Designing a minibinder against an archaeal cytosine deaminase

The target is a cytosine deaminase from Euryarchaeota, and the sequence shown may be one domain of the protein.

Target sequence: MDIFMRAAINEALEGLSEGGVPIGAVLVEGGRIIGRGRNRRVQDRDQLLHAEMDCLRHARLTGGYHNTILYSTLMPCYLCAGAMVQFGIKKVVVGEARSAPAALEFMQSHGIEVVDLDLPECKEMMQRYTSENKELWEHFLSELNPDLLQPDNSISLRHDLRPGDVGYITYLHGILYPPQHGWDHTFDSYVAIPLAEFAKRSRPNERIWIVESDGRIGGSVAIVEFSREEAQLRWLLLHPDLRGRGIGRDTPRSSSGRLTAFLRQPGSINRWASRRRKM

Starting binder sequence: MKPFFSEELFEELREISGPAGGIAFIFYMLMGPSKSEEELRKFFEEMKKAKTAEEIIKVVDKYR

Structure prediction before any mutation:
């Protein structure tokens, strides 16, 4: 067990003994804990006193937090994530990420390294509290922006093409595939020309599905006719951010490893890559 | 929270060959949490039989 995460868990347990939500945090600099805190929503009747905020207010503030690591038993919400971005904290280690809405993508988009330890002790501690205090916990969640309580509703599928879609799907293919394989701009043409022809012909027996997240295109997949008897999978793309929302990320020996292998490139892309190497 | 997929259900998904398998996988990933395991099994069985683009689309529309 990481000694700093153990310290954060001890803060959470102390908070629990006080009747509070069992969330704890510590701030570490140079291998030393310089701040400790725990959720005080119940104890102090202050919904702004999250464990991370309590931790930061007890830490010595100097000129910067660049060399600090925040440990928290639960993934930070948007309030606490904003504080981390504001102060320039570059790394966060969390015990679990599932008991409440969290701001993972926000922190990552600002260059914060987030490590999720996915610890059973942290998850069970919160699960026990929320089950034993169900009405209170539901009340706490009811005070949040409803959009935060339905993350799965932020992902949708459509199959109508709209102005800009062809260009944006081509763009996503061009930035997500070539860096992994050392391909150049001719891959863009390989995607764009047949996709534009597909969009122009609009056949009822072919379809593209557009994956949207928060109103933005995050992926695509299409079925086209290869012959009268054979379909072809085309333009398969899922932005890495969408892959991480419900799938274990760094476990190639598990079910997530099988899912990653299953998402391999369509055969048409492999055939294109093969011809280019011979030429 | 329930696992996104069971080992048995994932093995059934892997049995779907060709383009139908690719589509089934994407829909399982994106829509699976909102579907029952029985409903997903029925979807997989129908996708195993779908060979043409039209057939694949019809199965998807039935279970969307």
């Amino acid at each position: 067990m990481d000694i700093f995460m153990r310290a954060a868990i001890n803060e959470a347990l102390e908070g629990l003994s006080e009747g509070g939500v069992p969330i704890g945090a510590v701030l570490v600099e140079g291998g030393r804990i310089i701040g400790r805190g725990r959720n005080r929503r119940v104890q102090d009747r202050d919904q702004l006193l999250h464990a991370e905020m309590d931790c930061l207010r007890h830490a010595r503030l100097t000129g910067g937090y660049h060399n600090t690591i925040l440990y928290s038993t639960l993934m930070p919400c948007y309030l606490c994530a904003g504080a981390m971005v504001q102060f320039g904290i570059k790394k966060v280690v969390v015990g679990e990420a599932r008991s409440a809405p969290a701001a993972l993508e926000f922190m990552q988009s600002h260059g914060i390294e987030v490590v999720d330890l996915d610890l059973p002790e942290c998850k069970e501690m919160m699960q026990r509290y929320t089950s034993e205090n169900k009405e209170l916990w539901e009340h706490f969640l009811s005070e949040l922006n409803p959009d935060l309580l339905q993350p799965d509703n932020s992902i949708s599928l459509r199959h109508d093409l709209r102005p800009g879609d062809v260009g944006y799907i081509t763009y996503l293919h061009g930035i997500l595939y070539p860096p992994q394989h050392g391909w150049d701009h001719t891959f863009d043409s390989y995607v764009a020309i047949p996709l534009a022809e597909f969009a122009k012909r609009s056949r009822p027996n072919e379809r593209i599905w557009i994956v949207e997240s928060d109103g933005r295109i995050g992926g695509s997949v299409a079925i086209v006719e290869f012959s009268r008897e054979e379909a072809q999978l085309r333009w398969l793309l899922l932005h890495p951010d969408l892959r991480g929302r419900g799938i274990g990320r760094d476990t190639p020996r598990s079910s997530s490893g099988r899912l990653t292998a299953f998402l391999r490139q369509p055969g048409s892309i492999n055939r294109w890559a093969s011809r280019r190497r011979k030429m | 929270m329930k696992p996104f997929f069971s080992e048995e259900l994932f093995e059934e998904l892997r049995e779907i060959s060709g383009p139908a398998g690719g589509i089934a996988f994407i829909f399982y990933m994106l829509m699976g949490p909102s579907k029952s395991e029985e409903e997903l099994r029925k979807f997989f069985e129908e996708m195993k039989k779908a060979k043409t683009a039209e057939e694949i689309i019809k199965v998807v529309d039935k279970y969307r």

The site is a largely hydrophobic group of strands, including the target's Leu157, Trp209, Val211, Ile223 and Leu233, bordered by loops. The 64-residue binder meets it mainly through helices 2 and 4. Below, residues numbered up to 64 are the binder's, and higher numbers are the target's.

All structures and binding effects here are computed, not measured. Each mutant is made from the working design, the best so far, and compared with it.

What happens with aspartate in place of Glu7 and methionine in place of Pro19?

Result: The mutant underperforms in silico. The shorter Asp7 loses the helix 1 salt bridge to the target's Arg258. Met19 keeps proline's contacts with Ala231, Gln232 and Leu233 and adds Ile223, but the binder shifts, taking Ile23 and Phe27 off Trp209. Either substitution could be responsible.

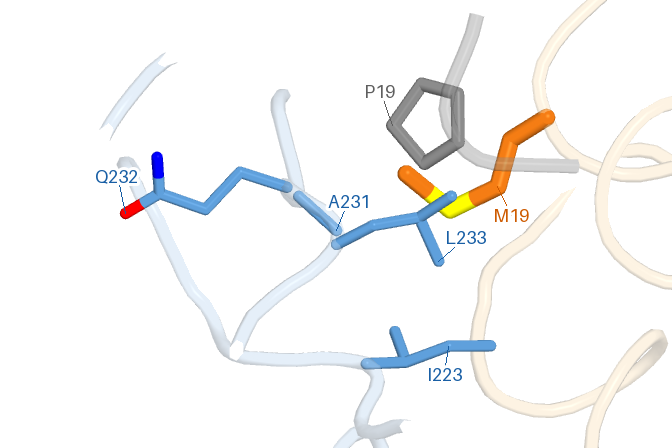
Methionine (new, orange) in place of Pro19 (old, gray), with the target's Ile223, Ala231, Gln232 and Leu233 in blue. Only one of the repeated predictions is pictured each time, with dashes for its possible hydrogen bonds; the text goes by what most predictions agree on, which may be fewer bonds.

How does the binder fare with asparagine in place of Phe25 and tryptophan in place of Asp61?

Result: It is far less likely to bind, by the model, which finds no reliable placement for it. Phe25 lay against the target's Leu259, Phe262 and Leu263, a greasy patch that probably suits asparagine poorly. Tryptophan cannot replace Asp61's salt bridge to Arg207.

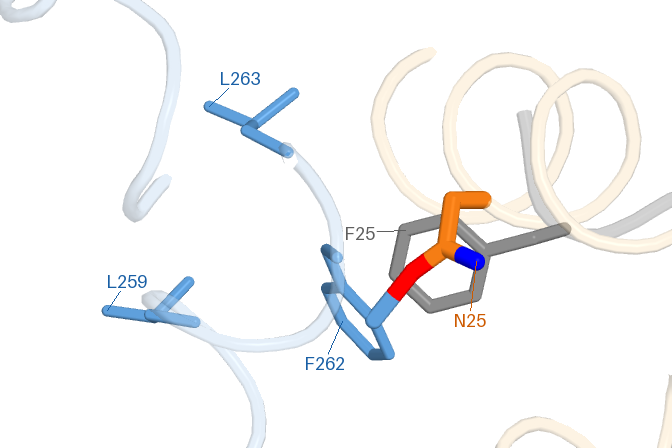
Asparagine in place of Phe25, with the target's Leu259, Phe262 and Leu263.

What about glutamate in place of Pro3 and valine in place of Leu30?

Result: This mutant is superior by the score and becomes the working design. Val30, in helix 2, retains the target's Leu157 and Val211 and adds Ile155 and Ser156. Ile26 gains Val221, although Phe27 leaves Leu157 and Trp209. The compact valine may let the helix settle against the strands. Loop position 3 has no lasting target contact before or after, but its contribution cannot be excluded.

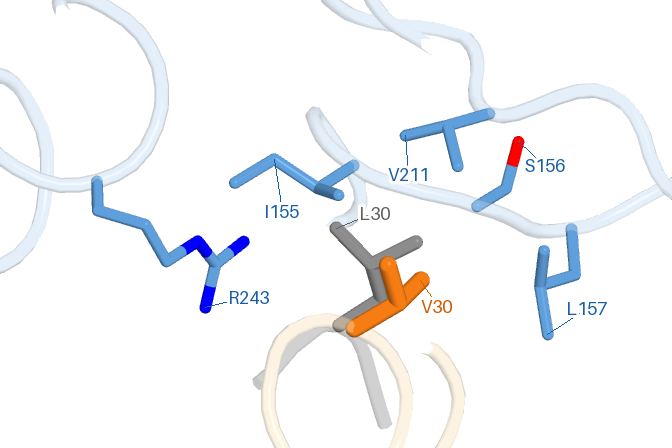
Valine in place of Leu30, with the target's Ile155, Ser156, Leu157 and Val211.

What follows from leucine in place of Phe25 and lysine in place of Glu54?

Result: The score is about level, and neither is kept. Leu25 touches the target's Phe262 and Leu263 as phenylalanine did, suggesting that a ring is not essential. Position 54, in helix 4, rests on Asn205 with either charge.

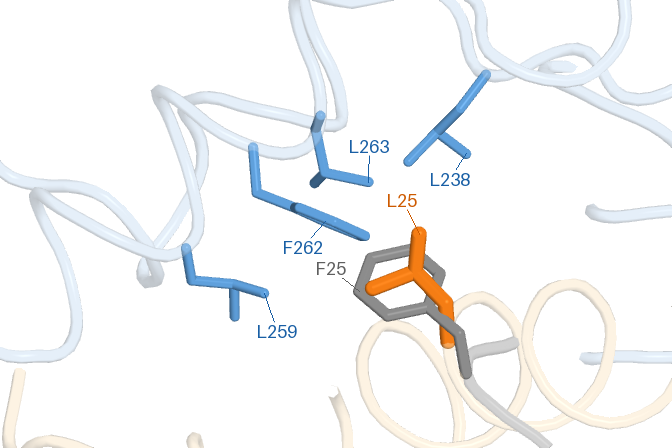
Leucine in place of Phe25, with the target's Phe262 and Leu263.

What is the effect of leucine in place of Phe5, glutamate in place of Ile16 and histidine in place of Ile23?

Result: These substitutions are expected to reduce affinity sharply. Ile23 sat among the target's Trp209, Val221, Ile223 and Leu233, whereas His23 only grazes the last two. Leu5 loses Leu259, position 16 stays clear of the target, and the binder moves. A polar ring in a hydrophobic hollow is a plausible cause.

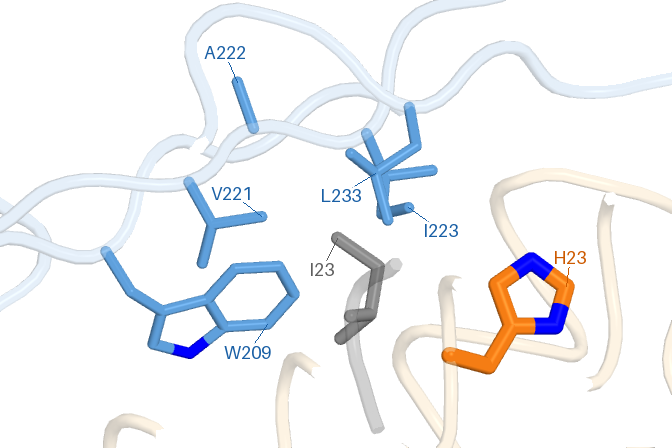
Histidine in place of Ile23, with the target's Trp209, Val221, Ile223 and Leu233.

How do tyrosine in place of Phe5, valine in place of Arg14 and histidine in place of Glu54 compare?

Result: The mutant performs about equally in silico and is set aside. Tyr5 trades packing on the target's Leu259 for a faint touch on Thr251, and Val14 scarcely reaches Phe262, where arginine rested. His54 hydrogen-bonds to Asn205. These peripheral changes may be minor or may cancel.

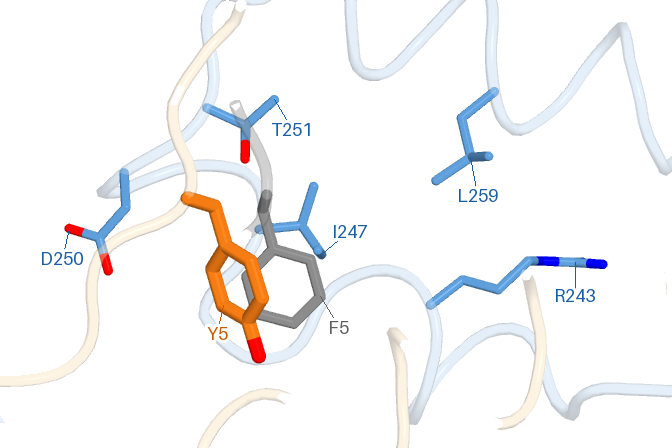
Tyrosine in place of Phe5, with the target's Thr251 and Leu259.

What comes of valine in place of Ile23, tyrosine in place of Phe25 and phenylalanine in place of Tyr63?

Result: The mutant outperforms the working design in silico and replaces it. Val23 keeps the target's Trp209 and Ile223 while releasing Val221 and Leu233. Tyr25 keeps Leu263 but not Phe262, and position 63 remains off the interface. Elsewhere Phe5 gains Gly246 and Ala53 moves from Ile223 to Glu225. The contacts do not explain the improvement or single out one substitution.

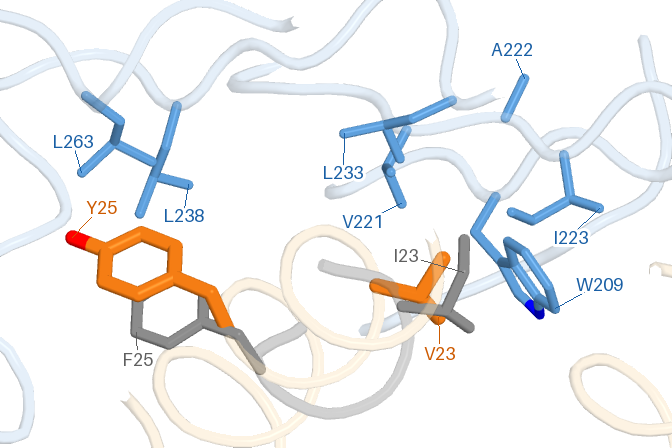
Valine in place of Ile23 and tyrosine in place of Phe25, with the target's Trp209, Ile223 and Leu263.

What happens with valine in place of Ile26, glutamine in place of Lys42 and leucine in place of Arg64?

Result: Predicted affinity is essentially unchanged, so the working design stays. Val26, in helix 2, holds the target's Val221 but gives up Leu236 and Leu238. The terminal Leu64 lies against Leu157, where arginine only brushed His159. Position 42, in helix 3, makes no steady contact either way.

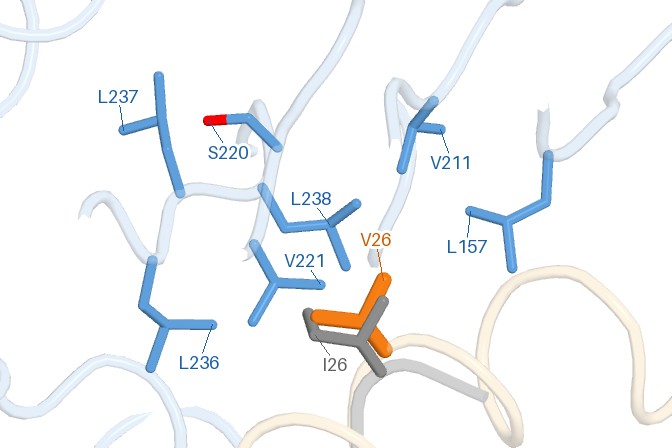
Valine in place of Ile26, with the target's Val221, Leu236 and Leu238.

What about methionine in place of Pro19, phenylalanine in place of Val30 and isoleucine in place of Arg64?

Result: The mutant is far inferior by the score. Phe30 keeps the target's Val211 and reaches Leu238 but leaves Ile155, Ser156 and Leu157. Met19 exchanges Leu233 for Ile223, and Ile64 meets Leu157. The binder shifts, separating Tyr25 from Leu263 and Met29 from Arg243. Added bulk at two points on helix 2 may spoil its seating.

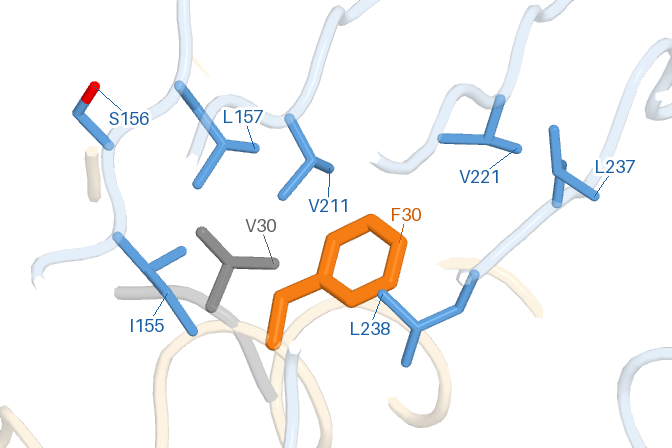
Phenylalanine in place of Val30, with the target's Ile155, Ser156, Leu157, Val211 and Leu238.

How does the binder fare with glutamine in place of Lys2, glutamate in place of Val23 and threonine in place of Val60?

Result: It is less likely to bind, by the model. Gln2 loses a marginal touch on the target's Gly248. Glu23 still meets Trp209 and Ile223, and Thr60 still meets Trp209, but both bring polar groups against hydrophobic surface, probably at a cost in lost hydration. The binder's Arg14 also approaches the like-charged Arg258.

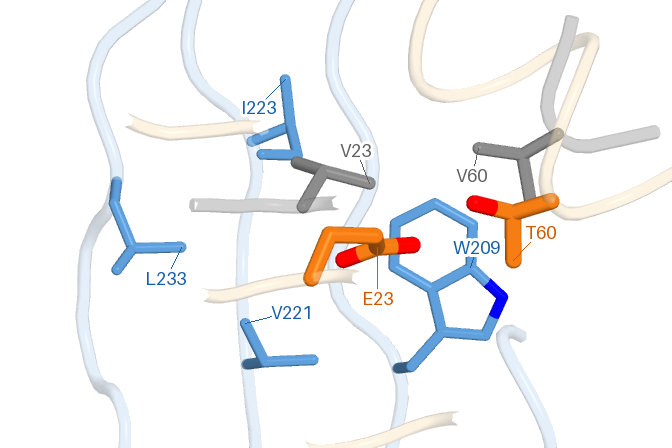
Glutamate in place of Val23 and threonine in place of Val60, with the target's Trp209 and Ile223.

What follows from alanine in place of Ile26, glycine in place of Lys51 and glutamate in place of Asp61?

Result: The mutant underperforms badly in silico. Ala26 retains only the target's Val221, and Gly51 loses light contact with Glu229, Glu230 and Ala231. Glu61 preserves the Arg207 salt bridge and adds a hydrogen bond to Trp209. Valine at 26 shed the same leucine contacts harmlessly, so that loss alone is no explanation. Alanine may leave a larger cavity, or glycine may loosen its loop.

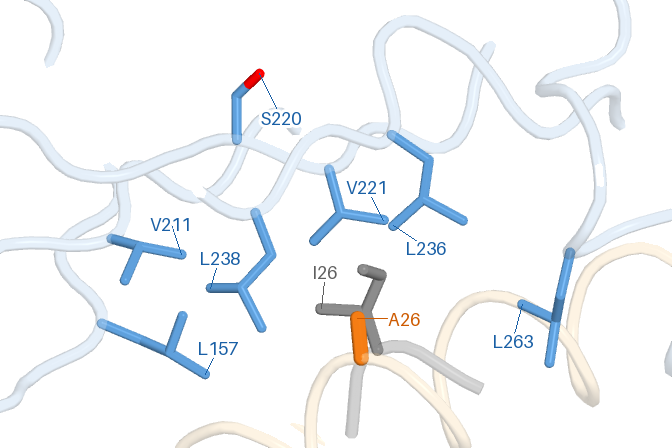
Alanine in place of Ile26, with the target's Val221, Leu236 and Leu238.

What is the effect of isoleucine in place of Phe5, methionine in place of Val30 and asparagine in place of Ala53?

Result: A large drop in affinity is expected. Ile5 keeps the target's Ile247 but loses Gly246, and Met30 loses Ser156 and Leu157. Asn53, in helix 4, leaves Glu225 for Ile223 and a hydrogen bond to the Asn205 backbone. The binder is displaced and Val23 parts from Ile223, perhaps because positions 30 and 53 have little spare room.

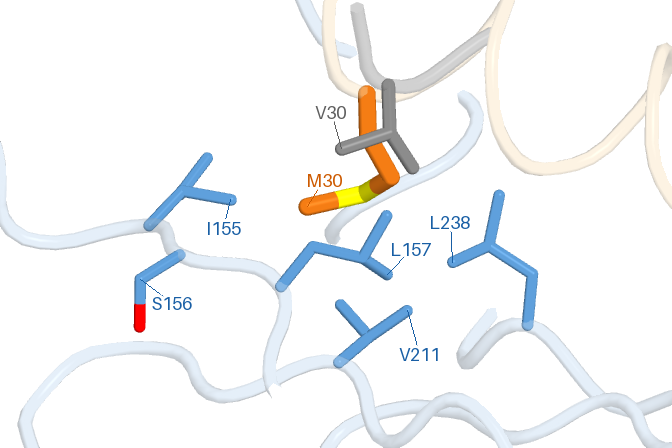
Methionine in place of Val30, with the target's Ile155, Ser156, Leu157 and Val211.

How do leucine in place of Val30, asparagine in place of Glu54 and isoleucine in place of Val60 compare?

Result: By the score, this mutant is much inferior. Leu30 loses the target's Ser156, while Phe27 returns to Leu157 and Trp209, reversing changes seen when valine arrived. Position 54 still skims Asn205, and Ile60 stays on Trp209. This strengthens the case for valine at 30, though the larger Ile60 may also matter.

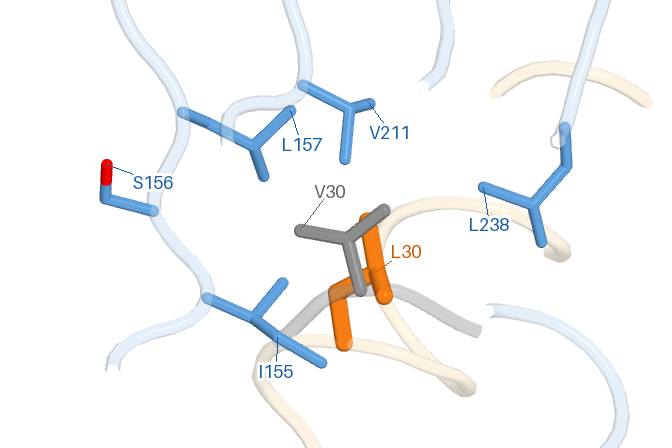
Leucine in place of Val30, with the target's Ile155, Ser156, Leu157 and Val211.

What comes of tryptophan in place of Tyr25, tyrosine in place of Ala53 and valine in place of Ile56?

Result: The model makes binding far less likely. Trp25 trades the target's Leu263 for Leu236, Leu238, Leu259 and Phe262. Tyr53 spreads from Glu225 onto Ile223 and Ala231 and hydrogen-bonds to Asn205. Val56 loses Ile223 and only grazes Trp209. The binder repositions, suggesting that the large rings win their contacts at the expense of the overall fit.

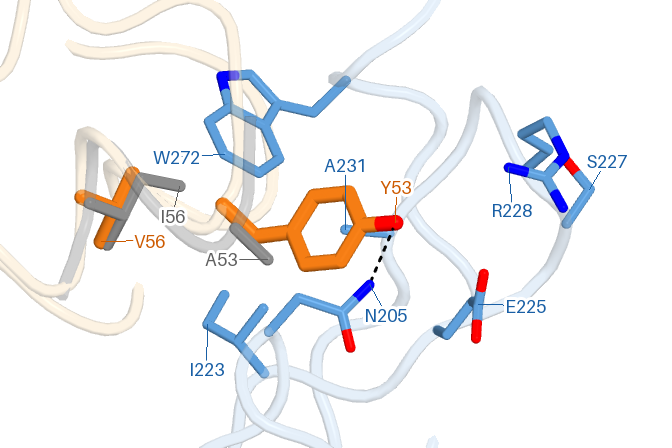
Tyrosine in place of Ala53 and valine in place of Ile56, with the old binder overlaid on the new pose beside the target's Asn205, Ile223, Glu225 and Ala231.

What happens with leucine in place of Pro19 and arginine in place of Glu54?

Result: The pair is expected to reduce affinity. Leu19 meets the target's Ala231, Gln232 and Leu233 just as proline did, and Arg54 brushes Pro204 and Asn205. Elsewhere Thr52 loses Glu229, and Ala53 moves from Glu225 to Asn205. Since position 54 has tolerated a positive charge, the loss of proline's compact, rigid ring is the likelier cause.

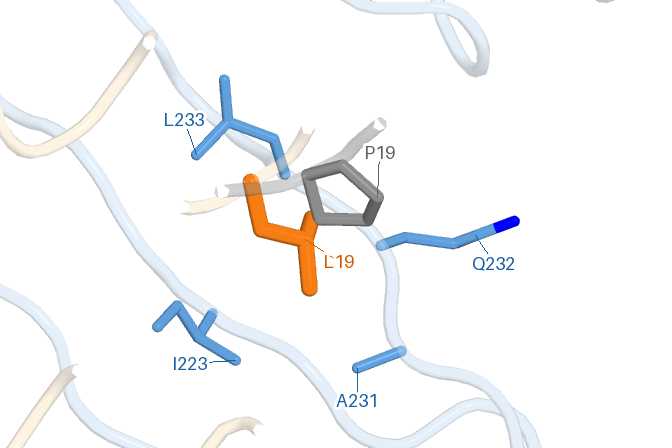
Leucine in place of Pro19, with the target's Ala231, Gln232 and Leu233.

What about aspartate in place of Leu9 and lysine in place of Glu54?

Result: The mutant is comparable by the score and is not adopted. Position 9, in helix 1, has no stable target contact with either side chain. Lys54 skims the target's Asn205 as glutamate did, consistent with an exposed position at the rim.

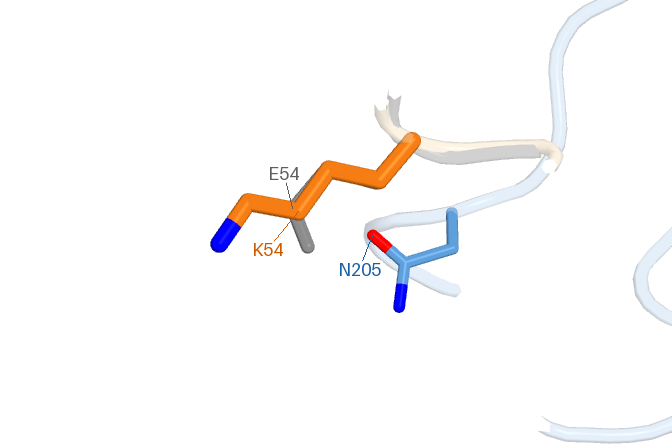
Lysine in place of Glu54, with the old binder overlaid on the new pose beside the target's Asn205.

What follows from valine in place of Ile26 and lysine in place of Glu54?

Result: Performance in silico is about the same, and the working design stands. Val26 again keeps the target's Val221 while losing Leu236 and Leu238, and Lys54 rests more fully on Asn205. Valine appears sufficient at 26 even without the earlier leucine at 64.

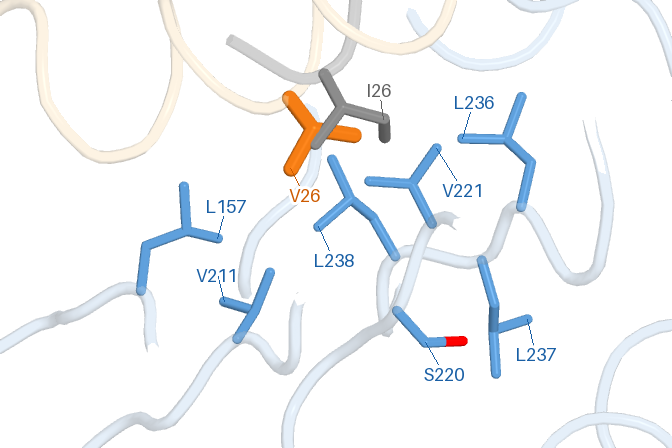
Valine in place of Ile26, with the target's Val221, Leu236 and Leu238.

The best design overall carries glutamate in place of Pro3, valine in place of Ile23, tyrosine in place of Phe25, valine in place of Leu30 and phenylalanine in place of Tyr63. It far outperforms the starting binder in silico, and its interface is predicted with confidence.

Final binder sequence: MKEFFSEELFEELREISGPAGGVAYIFYMVMGPSKSEEELRKFFEEMKKAKTAEEIIKVVDKFR

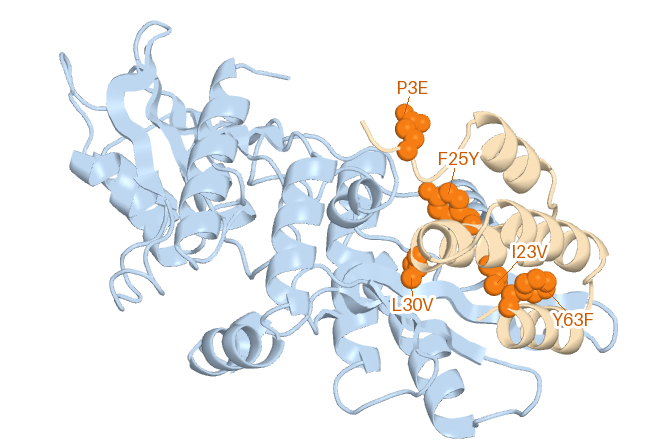
The final complex, with the target in pale blue, the binder in pale orange and the side chains that differ from the start as orange spheres.

For this target, the predictions favor compact hydrophobic side chains along the binder's helix 2. That means proline at 19 against the target's Ala231 to Leu233, valine at 23 against Trp209 and Ile223, isoleucine or valine at 26 against Val221, and valine at 30 against Ile155 to Leu157 and Val211. Position 25, beside Leu263, has tyrosine in the best design and also accepts phenylalanine or leucine.

On helix 4, the favored arrangement is a small Ala53, hydrophobic Ile56, Ile57 and Val60 over the target's Ile223 and Trp209, and an acidic residue at 61 paired with Arg207. Position 54 appears tolerant of either charge.

Because the substitutions came in groups, the cautions are inferences. The predictions argue against polar side chains at 23, larger ones at 19, 30 or 53, alanine at 26, and asparagine or tryptophan at 25. They favor preserving the fit of both helices over gaining contacts through bulk.